Target, a DUF4440 domain-containing protein from Streptosporangiales: MVRHHRVIERWLSGAADPGEFAVFADAHDPGFELCAPDGRVLGAQDVLAEVRAAHGRAPGLTIDVRDVRVVAEAAGLQVVTYEEWHDGTSGRRATAVLSRGRWLHLQETRLPGGP

Starting antibody Fv: VH: QVQLVQSGAEVKKPGSSVKVSCKASGGSISDTAVSWVRQAPGQGLEWMGWIDPFDGRTNYAQKFQGRVIITADESSNTAYMELNSLKSEDTAVYYCAKEQSPLKFSQFYPNNFAFSIWGQGTMVTVSS VL: DIVLTQTPLSLPVSLGDQASISCRSSQSLLKKKGNNRFHWYLQKPGQSPKLLIYKVKYRFSGVPDRFSGSGSGTDFTLKISRVEAEDLGVYFCSQVSESYTITFGAGTKLELK

Co-folded model of the target and the binder:
């Protein structure tokens, strides 16, 4: 959880070498879906393509993961909830499903705060 | 890349109103707040306000409170700025501006109001 | 409102000179971690402003490394290590308050001697 967000932080901020993208990509199940706060559903290919293109586009970005809880766990599946905060001011509450340590599903809700 | 295209130049009489549009392409108008910034001829930049199109919240500079109305229409991917009770000193180029989200689809993260995307500007001339 | 005072208002240079532009805030911009929303823009004649530096010191994509930003609290500086013709124009600083209101400096015109 925390390591995965450190990988994306390094990637978006430009601290990661281009070869490190594979670490991010390999963390996802091929069936991965993201349900964004605006209701869009994005598949693994779309998410990975967008993240790949965003290499170094957010210099100085910090990502802080808060209140990580495993809310259910069985037979290689974990359901995890957490908050994700960017630069300390922009936050989302997330529910993630991990299958054998790989991201299978992510649902996000925008937290109250600045725009 | 997200691009912002604004409506054309306008000539207005004092006391009237103007409504300038700002259409986004290559991404959603709702990904980040839309700000309006004006520049009188030969002068500096003056922030007027912003809208968060995701939930419709607005914030206006005190100078324009009561005269400016900023709206957004997600279905047309367009933001609008209306300025009422125009005076000659409102003659300016009006810009819409946004911060580019590092991720277009899945995650909008920071809002630093670092305006990396600007419309081309709309000249509004107020003359009596 | 937070007032940003830029100095100088006009900065005549020769190509190849080092240039330094100051922006002073009427209130300290020291904030909670990750809340240094202070930015620099360049506007060339007849064009929209373009983002150069954001969050005090980070160059926006495509901005040459001859541009650098620094500062904290009330005092902020933009430096150009070797001025090129494409750098001429008006430079603006900006800040974003904790209530998400925005102000700009009056501008510094970088122009040939």
């Amino acid at each position: 959880m925390v390591r995965h967000h450190r990988v994306i932080e390094r990637w978006l901020s430009g601290a990661a070498d281009p070869g490190e993208f594979a670490v991010f990509a390999d963390a996802h199940d091929p069936g991965f879906e993201l349900c964004a706060p605006d209701g869009r559903v994005l598949g693994a290919q779309d998410v990975l393509a967008e993240v790949r293109a965003a290499h170094g586009r957010a210099p100085g970005l910090t990502i802080d993961v808060r209140d990580v809880r495993v809310v259910a766990e069985a037979a290689g599946l974990q359901v995890v909830t957490y908050e994700e905060w960017h630069d300390g001011t922009s936050g989302r509450r997330a529910t993630a499903v991990l299958s054998r340590g790989r991201w299978l599903h992510l649902q996000e809700t925008r937290l109250p705060g600045g725009p | 890349q997200v691009q912002l295209v604004q409506s054309g130049a306008e000539v207005k009489k004092p006391g009237s109103s103007v409504k300038v549009s700002c259409k986004a392409s290559g991404g959603s108008i709702s990904d980040t707040a839309v700000s309006w910034v004006r520049q009188a001829p030969g002068q500096g930049l003056e922030w007027m306000g912003w809208i968060d199109p995701f939930d419709g919240r607005t914030n206006y500079a005190q100078k324009f409170q009561g005269r400016v109305i900023i709206t957004a229409d997600e279905s047309s991917n367009t933001a609008y700025m209306e300025l009422n009770s125009l005076k000659s000193e409102d003659t300016a180029v009006y810009y819409c501006a946004k911060e580019q989200s590092p991720l277009k689809f899945s995650q909008f993260y920071p809002n630093n109001f670092a305006f990396s995307i600007w419309g081309q500007g709309t000249m509004v001339t107020v003359s009596s | 409102d937070i007032v940003l005072t830029q100095t100088p208002l006009s900065l005549p240079v020769s190509l190849g000179d080092q240039a330094s532009i100051s922006c002073r805030s009427s209130q300290s911009l020291l904030k909670k971690k990750g809340n240094n929303r202070f930015h620099w823009y360049l506007q060339k004649p007849g064009q929209s402003p373009k983002l150069l530096i954001y969050k005090v010191k980070y160059r926006f994509s495509g901005v040459p490394d001859r541009f650098s930003g620094s500062g904290s609290g009330t005092d902020f500086t933009l430096k150009i290590s070797r001025v090129e013709a494409e750098d001429l124009g008006v430079y603006f600083c900006s800040q974003v308050s904790e209530s998400y209101t925005i102000t700009f400096g009056a501008g510094t015109k970088l122009e040939l001697k």

The target site combined a hydrophobic patch (L12, L34, L42, V47, V51, L61, I63) with charged residues (D38, R40, E50, R110), the H86–R92 stretch and a tail ending in P115. The antibody engaged it mainly through CDR-H3. Numbering is sequential along each chain. All structures were modelled and all binding effects predicted from them; nothing was measured.

## Candidate 1

Heavy-chain N112K + light-chain R59M left predicted binding unchanged from the starting design. The lysine lost the asparagine's hydrogen bond to target D87, and the methionine gave up a marginal contact with target P59. Neither interaction appeared essential, and the start remained the running best.

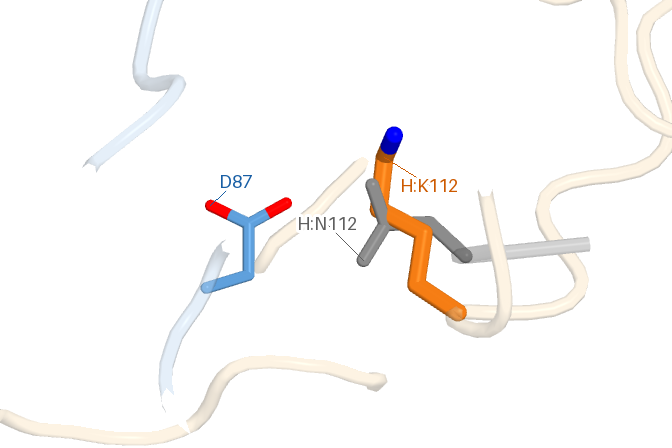
Heavy-chain N112K beside target D87, with the old side chain gray, the new one orange and the target blue. The close-ups each come from a single predicted structure, whose polar contacts are dashed; only those that persist from model to model count as bonds in the text.

## Candidate 2

Heavy-chain D52S, in CDR-H2, scored level with the running best and was not kept. Serine still lay against target P115 but could not form the salt bridge to target R110, suggesting that this charge pair contributed little overall.

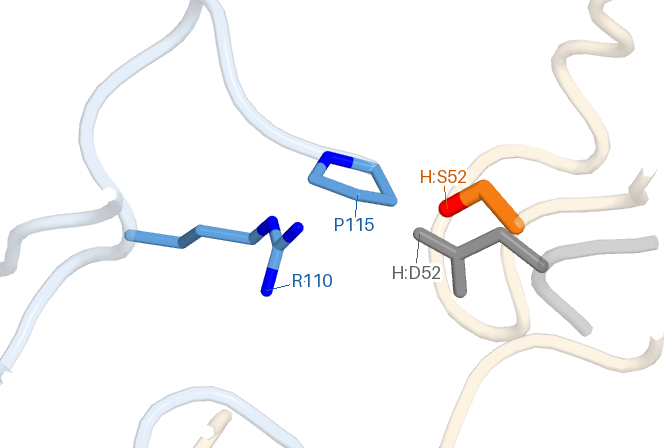
Heavy-chain D52S with target R110 and P115.

## Candidate 3

Heavy-chain F108Y + N111P + light-chain G34L made no appreciable difference in silico and were dropped. The tyrosine gained a hydrogen bond to target H86, while the proline lost one to the target P115 backbone, so the effects may have cancelled. Light-chain position 34 made no stable contact either way.

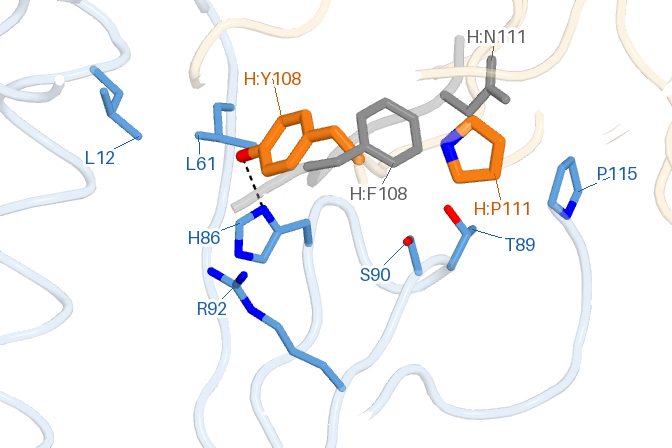
Heavy-chain F108Y + N111P near target H86, S90 and P115.

## Candidate 4

With heavy-chain F54V + S106N, predicted binding stayed about the same, and the running best stood. The smaller valine kept target R110 but no longer reached P37. Heavy-chain position 106 lost its backbone hydrogen bond to target R92 and only grazed it.

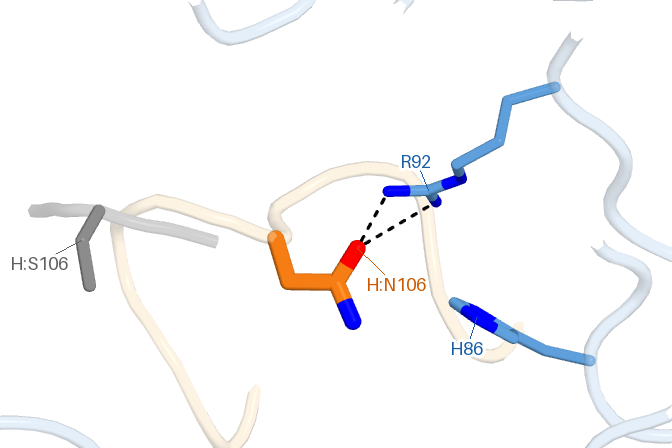
Heavy-chain S106N near target H86 and R92, with the old binder laid onto the new pose.

## Candidate 5

Light-chain Y58I, in CDR-L2, tied with the running best and was set aside. Tyrosine had covered target P59 and G60, whereas isoleucine met only P59, which was apparently enough.

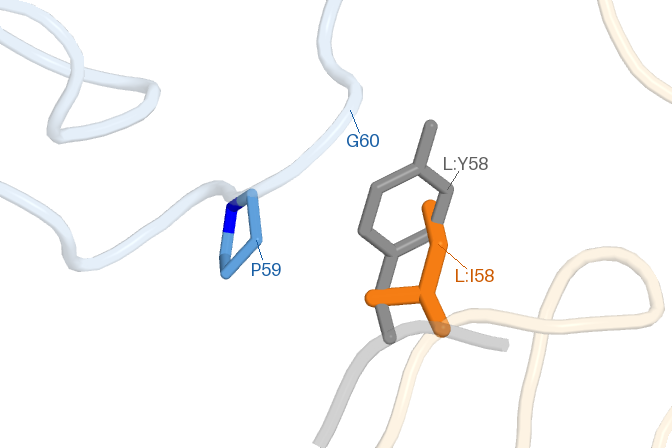
Light-chain Y58I with target P59 and G60.

## Candidate 6

Heavy-chain S106W + Q107N outperformed the starting design in silico and became the running best. Where serine had offered a backbone hydrogen bond to target R92, tryptophan settled against target L12, L61, I63 and H86. The asparagine replaced glancing contacts with hydrogen bonds to target D38 and R40. Burying a large ring in the hydrophobic patch plausibly helped, although the mutations were not tested apart.

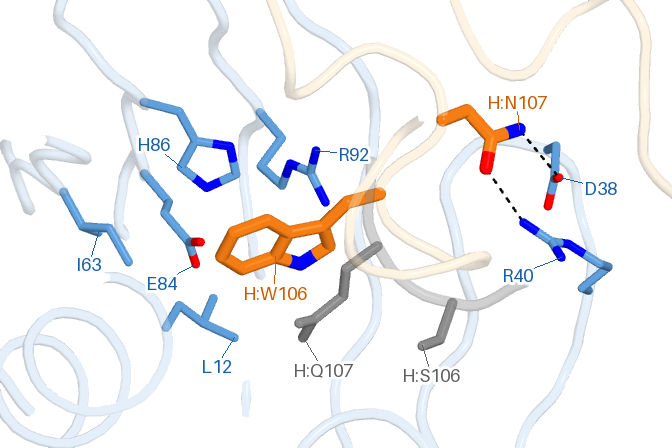
Heavy-chain S106W + Q107N among target L12, D38, R40, I63 and H86, with the old binder laid onto the new pose.

## Candidate 7

Heavy-chain W50Y + D55Q + L103W scored below the running best. Leucine had fitted against target L12, E50, V51 and A54; tryptophan reached A58 but left V51 and A54, perhaps because it was too bulky. The tyrosine retained target P115, and the glutamine removed a negative charge near target R110. Any of these could have contributed.

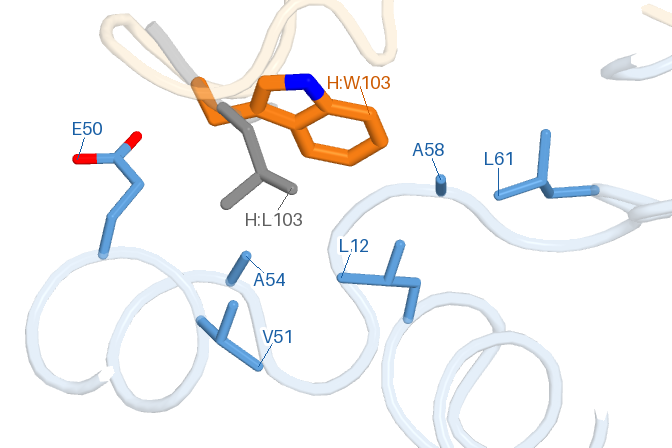
Heavy-chain L103W with target L12, E50, V51, A54 and A58.

## Candidate 8

Heavy-chain K104G reduced predicted binding. Lysine had rested on target E50 while its backbone hydrogen-bonded to target R40, and glycine kept only a faint E50 contact. Heavy-chain F105, W106 and N107 also lost contacts, suggesting that glycine loosened this part of CDR-H3.

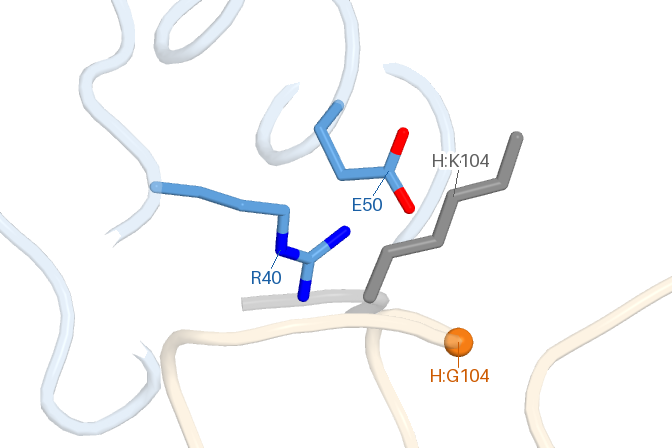
Heavy-chain K104G with target R40 and E50.

## Candidate 9

Heavy-chain L103K + F108Y + F113W scored far below the running best. The complex could not be modelled reliably, so no new contacts explained the result. Placing a charge where leucine had met target L12 and V51 was one possible cause.

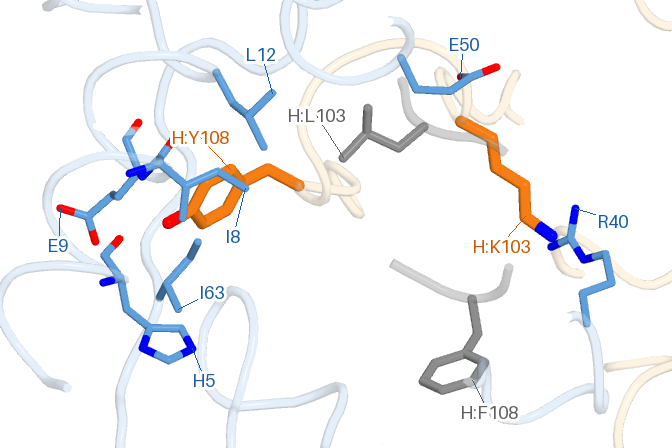
Heavy-chain L103K + F108Y laid onto the earlier design's pose, with target I8, L12, E50 and I63.

## Candidate 10

Heavy-chain K104H + F105Q was predicted to bind worse. Both new residues made backbone hydrogen bonds to target R40 and E50. However, histidine lost the lysine's packing against target E50, and glutamine lost the ring's contacts with target L34 and V47. Polar bonds seemed a poor substitute for that packing.

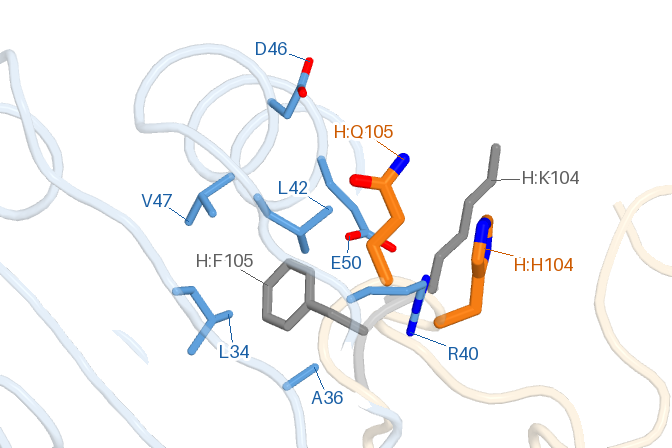
Heavy-chain K104H + F105Q among target L34, R40, L42, V47 and E50.

## Candidate 11

Heavy-chain P102V improved predicted binding and was carried forward. Proline had touched target R57 and A58; valine kept A58 and reached L12. The branched side chain probably extended the loop's coverage of the hydrophobic patch, although freeing the backbone from proline may also have mattered.

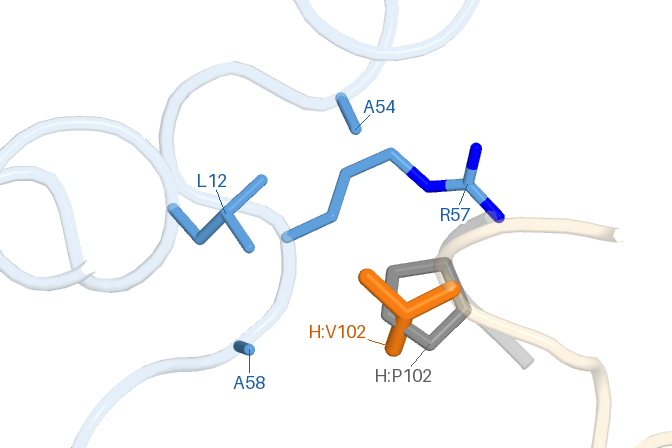
Heavy-chain P102V with target L12, A54, R57 and A58.

## Candidate 12

Heavy-chain R57E + F108S + light-chain Y100G scored above the running best and replaced it. The glutamate made no lasting contact, but the mutation removed a positive charge near target R110, possibly easing repulsion. The serine traded contacts with target S90 and R110 for a hydrogen bond to R92, and the glycine largely withdrew from target P115. The gain could not be assigned to any one mutation.

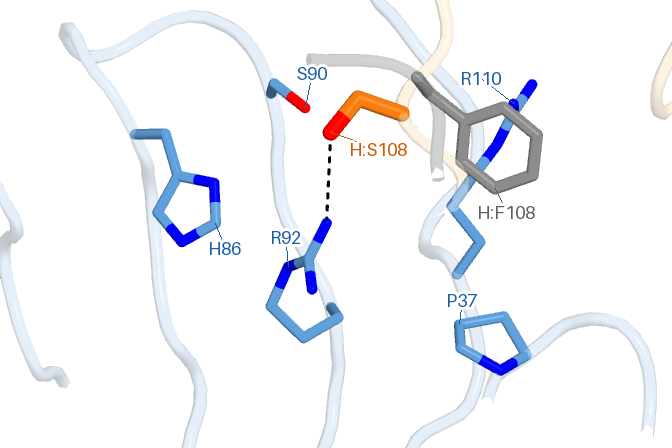
Heavy-chain F108S near target S90, R92 and R110.

## Candidate 13

Heavy-chain Y109G was predicted to bind better and was kept. Tyrosine had leaned on target R110 and hydrogen-bonded to the G114 backbone. Glycine instead bonded through its own backbone to target S90, while neighbouring heavy-chain P110 gained contacts with target D87 and T89. The added flexibility may have let the loop lie closer to this stretch.

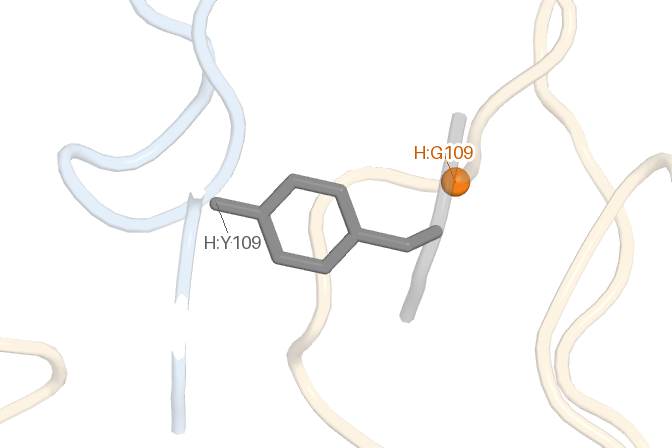
Heavy-chain Y109G, with the old binder laid onto the new pose and no target residue near enough to draw.

## Candidate 14

Heavy-chain S108K underperformed the running best in silico. Serine had hydrogen-bonded to target S90 and touched R110, whereas lysine lay against H86 and S90. Heavy-chain G109 lost its bond to target S90, and heavy-chain F105 and P110 lost target V51 and D87, respectively. The longer side chain may have displaced the remodelled loop.

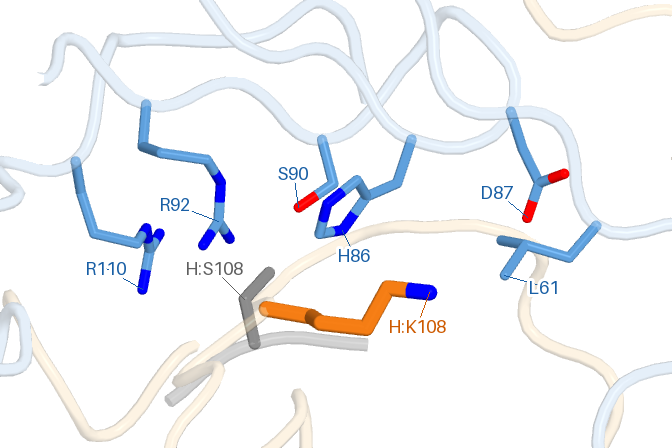
Heavy-chain S108K among target H86, D87, S90 and R110.

## Candidate 15

Predicted binding was greatly reduced by heavy-chain S108Y + N111T. Tyrosine exchanged the serine's bond to target S90 for a backbone bond to R110, and threonine lost the asparagine's hydrogen bond to the target T89 backbone. The neighbouring contacts lost in candidate 14 disappeared again, consistent with a similar displacement.

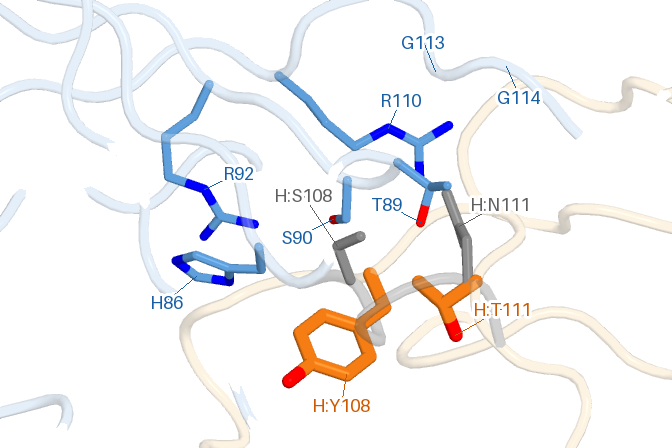
Heavy-chain S108Y + N111T near target T89, S90 and R110.

## Candidate 16

Heavy-chain Q100R + N111F outperformed the running best in silico, and both were carried forward. Asparagine had engaged only target T89; phenylalanine spread across T89, S90, R110 and P115, with a backbone hydrogen bond to T89. The arginine, replacing a glutamine with no stable contact, lay against target R57 despite their like charges. Broader packing may have outweighed that repulsion and the hydrogen bonds lost at target S90, but neither mutation was isolated.

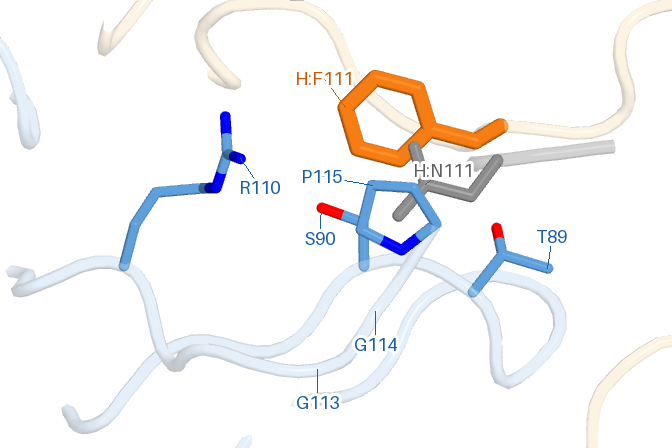
Heavy-chain N111F with target T89, S90, R110 and P115.

## Candidate 17

Heavy-chain S101Y + L103M + N107H was predicted to bind much worse. The tyrosine remained peripheral, and methionine kept the leucine's partners while adding target A54. Histidine still bonded to the target D38 side chain but lost its backbone and P37. Heavy-chain F105 and W106 also slipped off target V51 and I63, respectively. These modest shifts did not fully explain so large a drop.

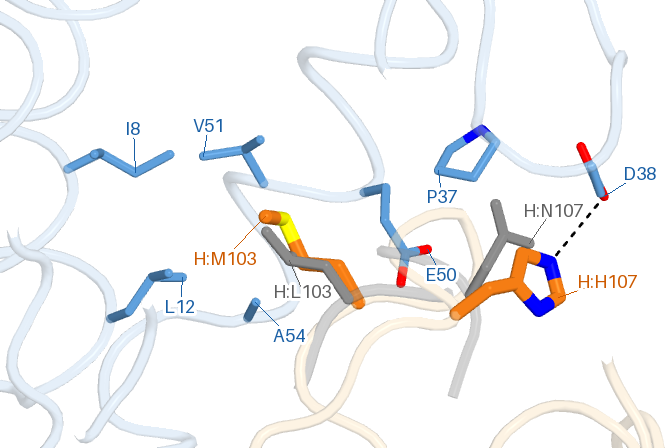
Heavy-chain L103M + N107H with target L12, P37, D38, V51 and A54.

## The final design

Candidate 16 was the overall best: VH: QVQLVQSGAEVKKPGSSVKVSCKASGGSISDTAVSWVRQAPGQGLEWMGWIDPFDGETNYAQKFQGRVIITADESSNTAYMELNSLKSEDTAVYYCAKERSVLKFWNSGPFNFAFSIWGQGTMVTVSS VL: DIVLTQTPLSLPVSLGDQASISCRSSQSLLKKKGNNRFHWYLQKPGQSPKLLIYKVKYRFSGVPDRFSGSGSGTDFTLKISRVEAEDLGVYFCSQVSESGTITFGAGTKLELK

It carried heavy-chain R57E + Q100R + P102V + S106W + Q107N + F108S + Y109G + N111F and light-chain Y100G. It scored far above the starting design, and its interface was modelled with confidence.

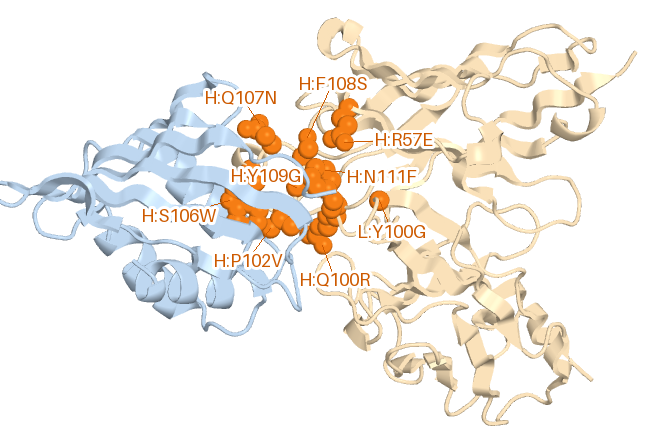
The final complex, with the target pale blue, the binder pale orange and the mutated side chains as orange spheres.

## What the predictions favored

The predictions favored a CDR-H3 that covered the target's hydrophobic patch, with aliphatic side chains at heavy-chain 102 and 103 and aromatic ones at 105 and 106. Polar partners surrounded this core: heavy-chain K104 at target E50, heavy-chain N107 at target D38, and light-chain K55 at target D87. Further along the loop, they favored small residues at heavy-chain 108 and 109, followed by an aromatic ring at 111 spanning target T89 and P115. Only the preferences at heavy-chain 102, 104, 108 and 109 were supported by single mutations.

The changes to avoid, by the same predictions, were glycine at heavy-chain 104 and a large residue at 108 once 109 was glycine. Combined mutations also argued, less firmly, against charge or extra bulk at heavy-chain 103 and a polar side chain at 105.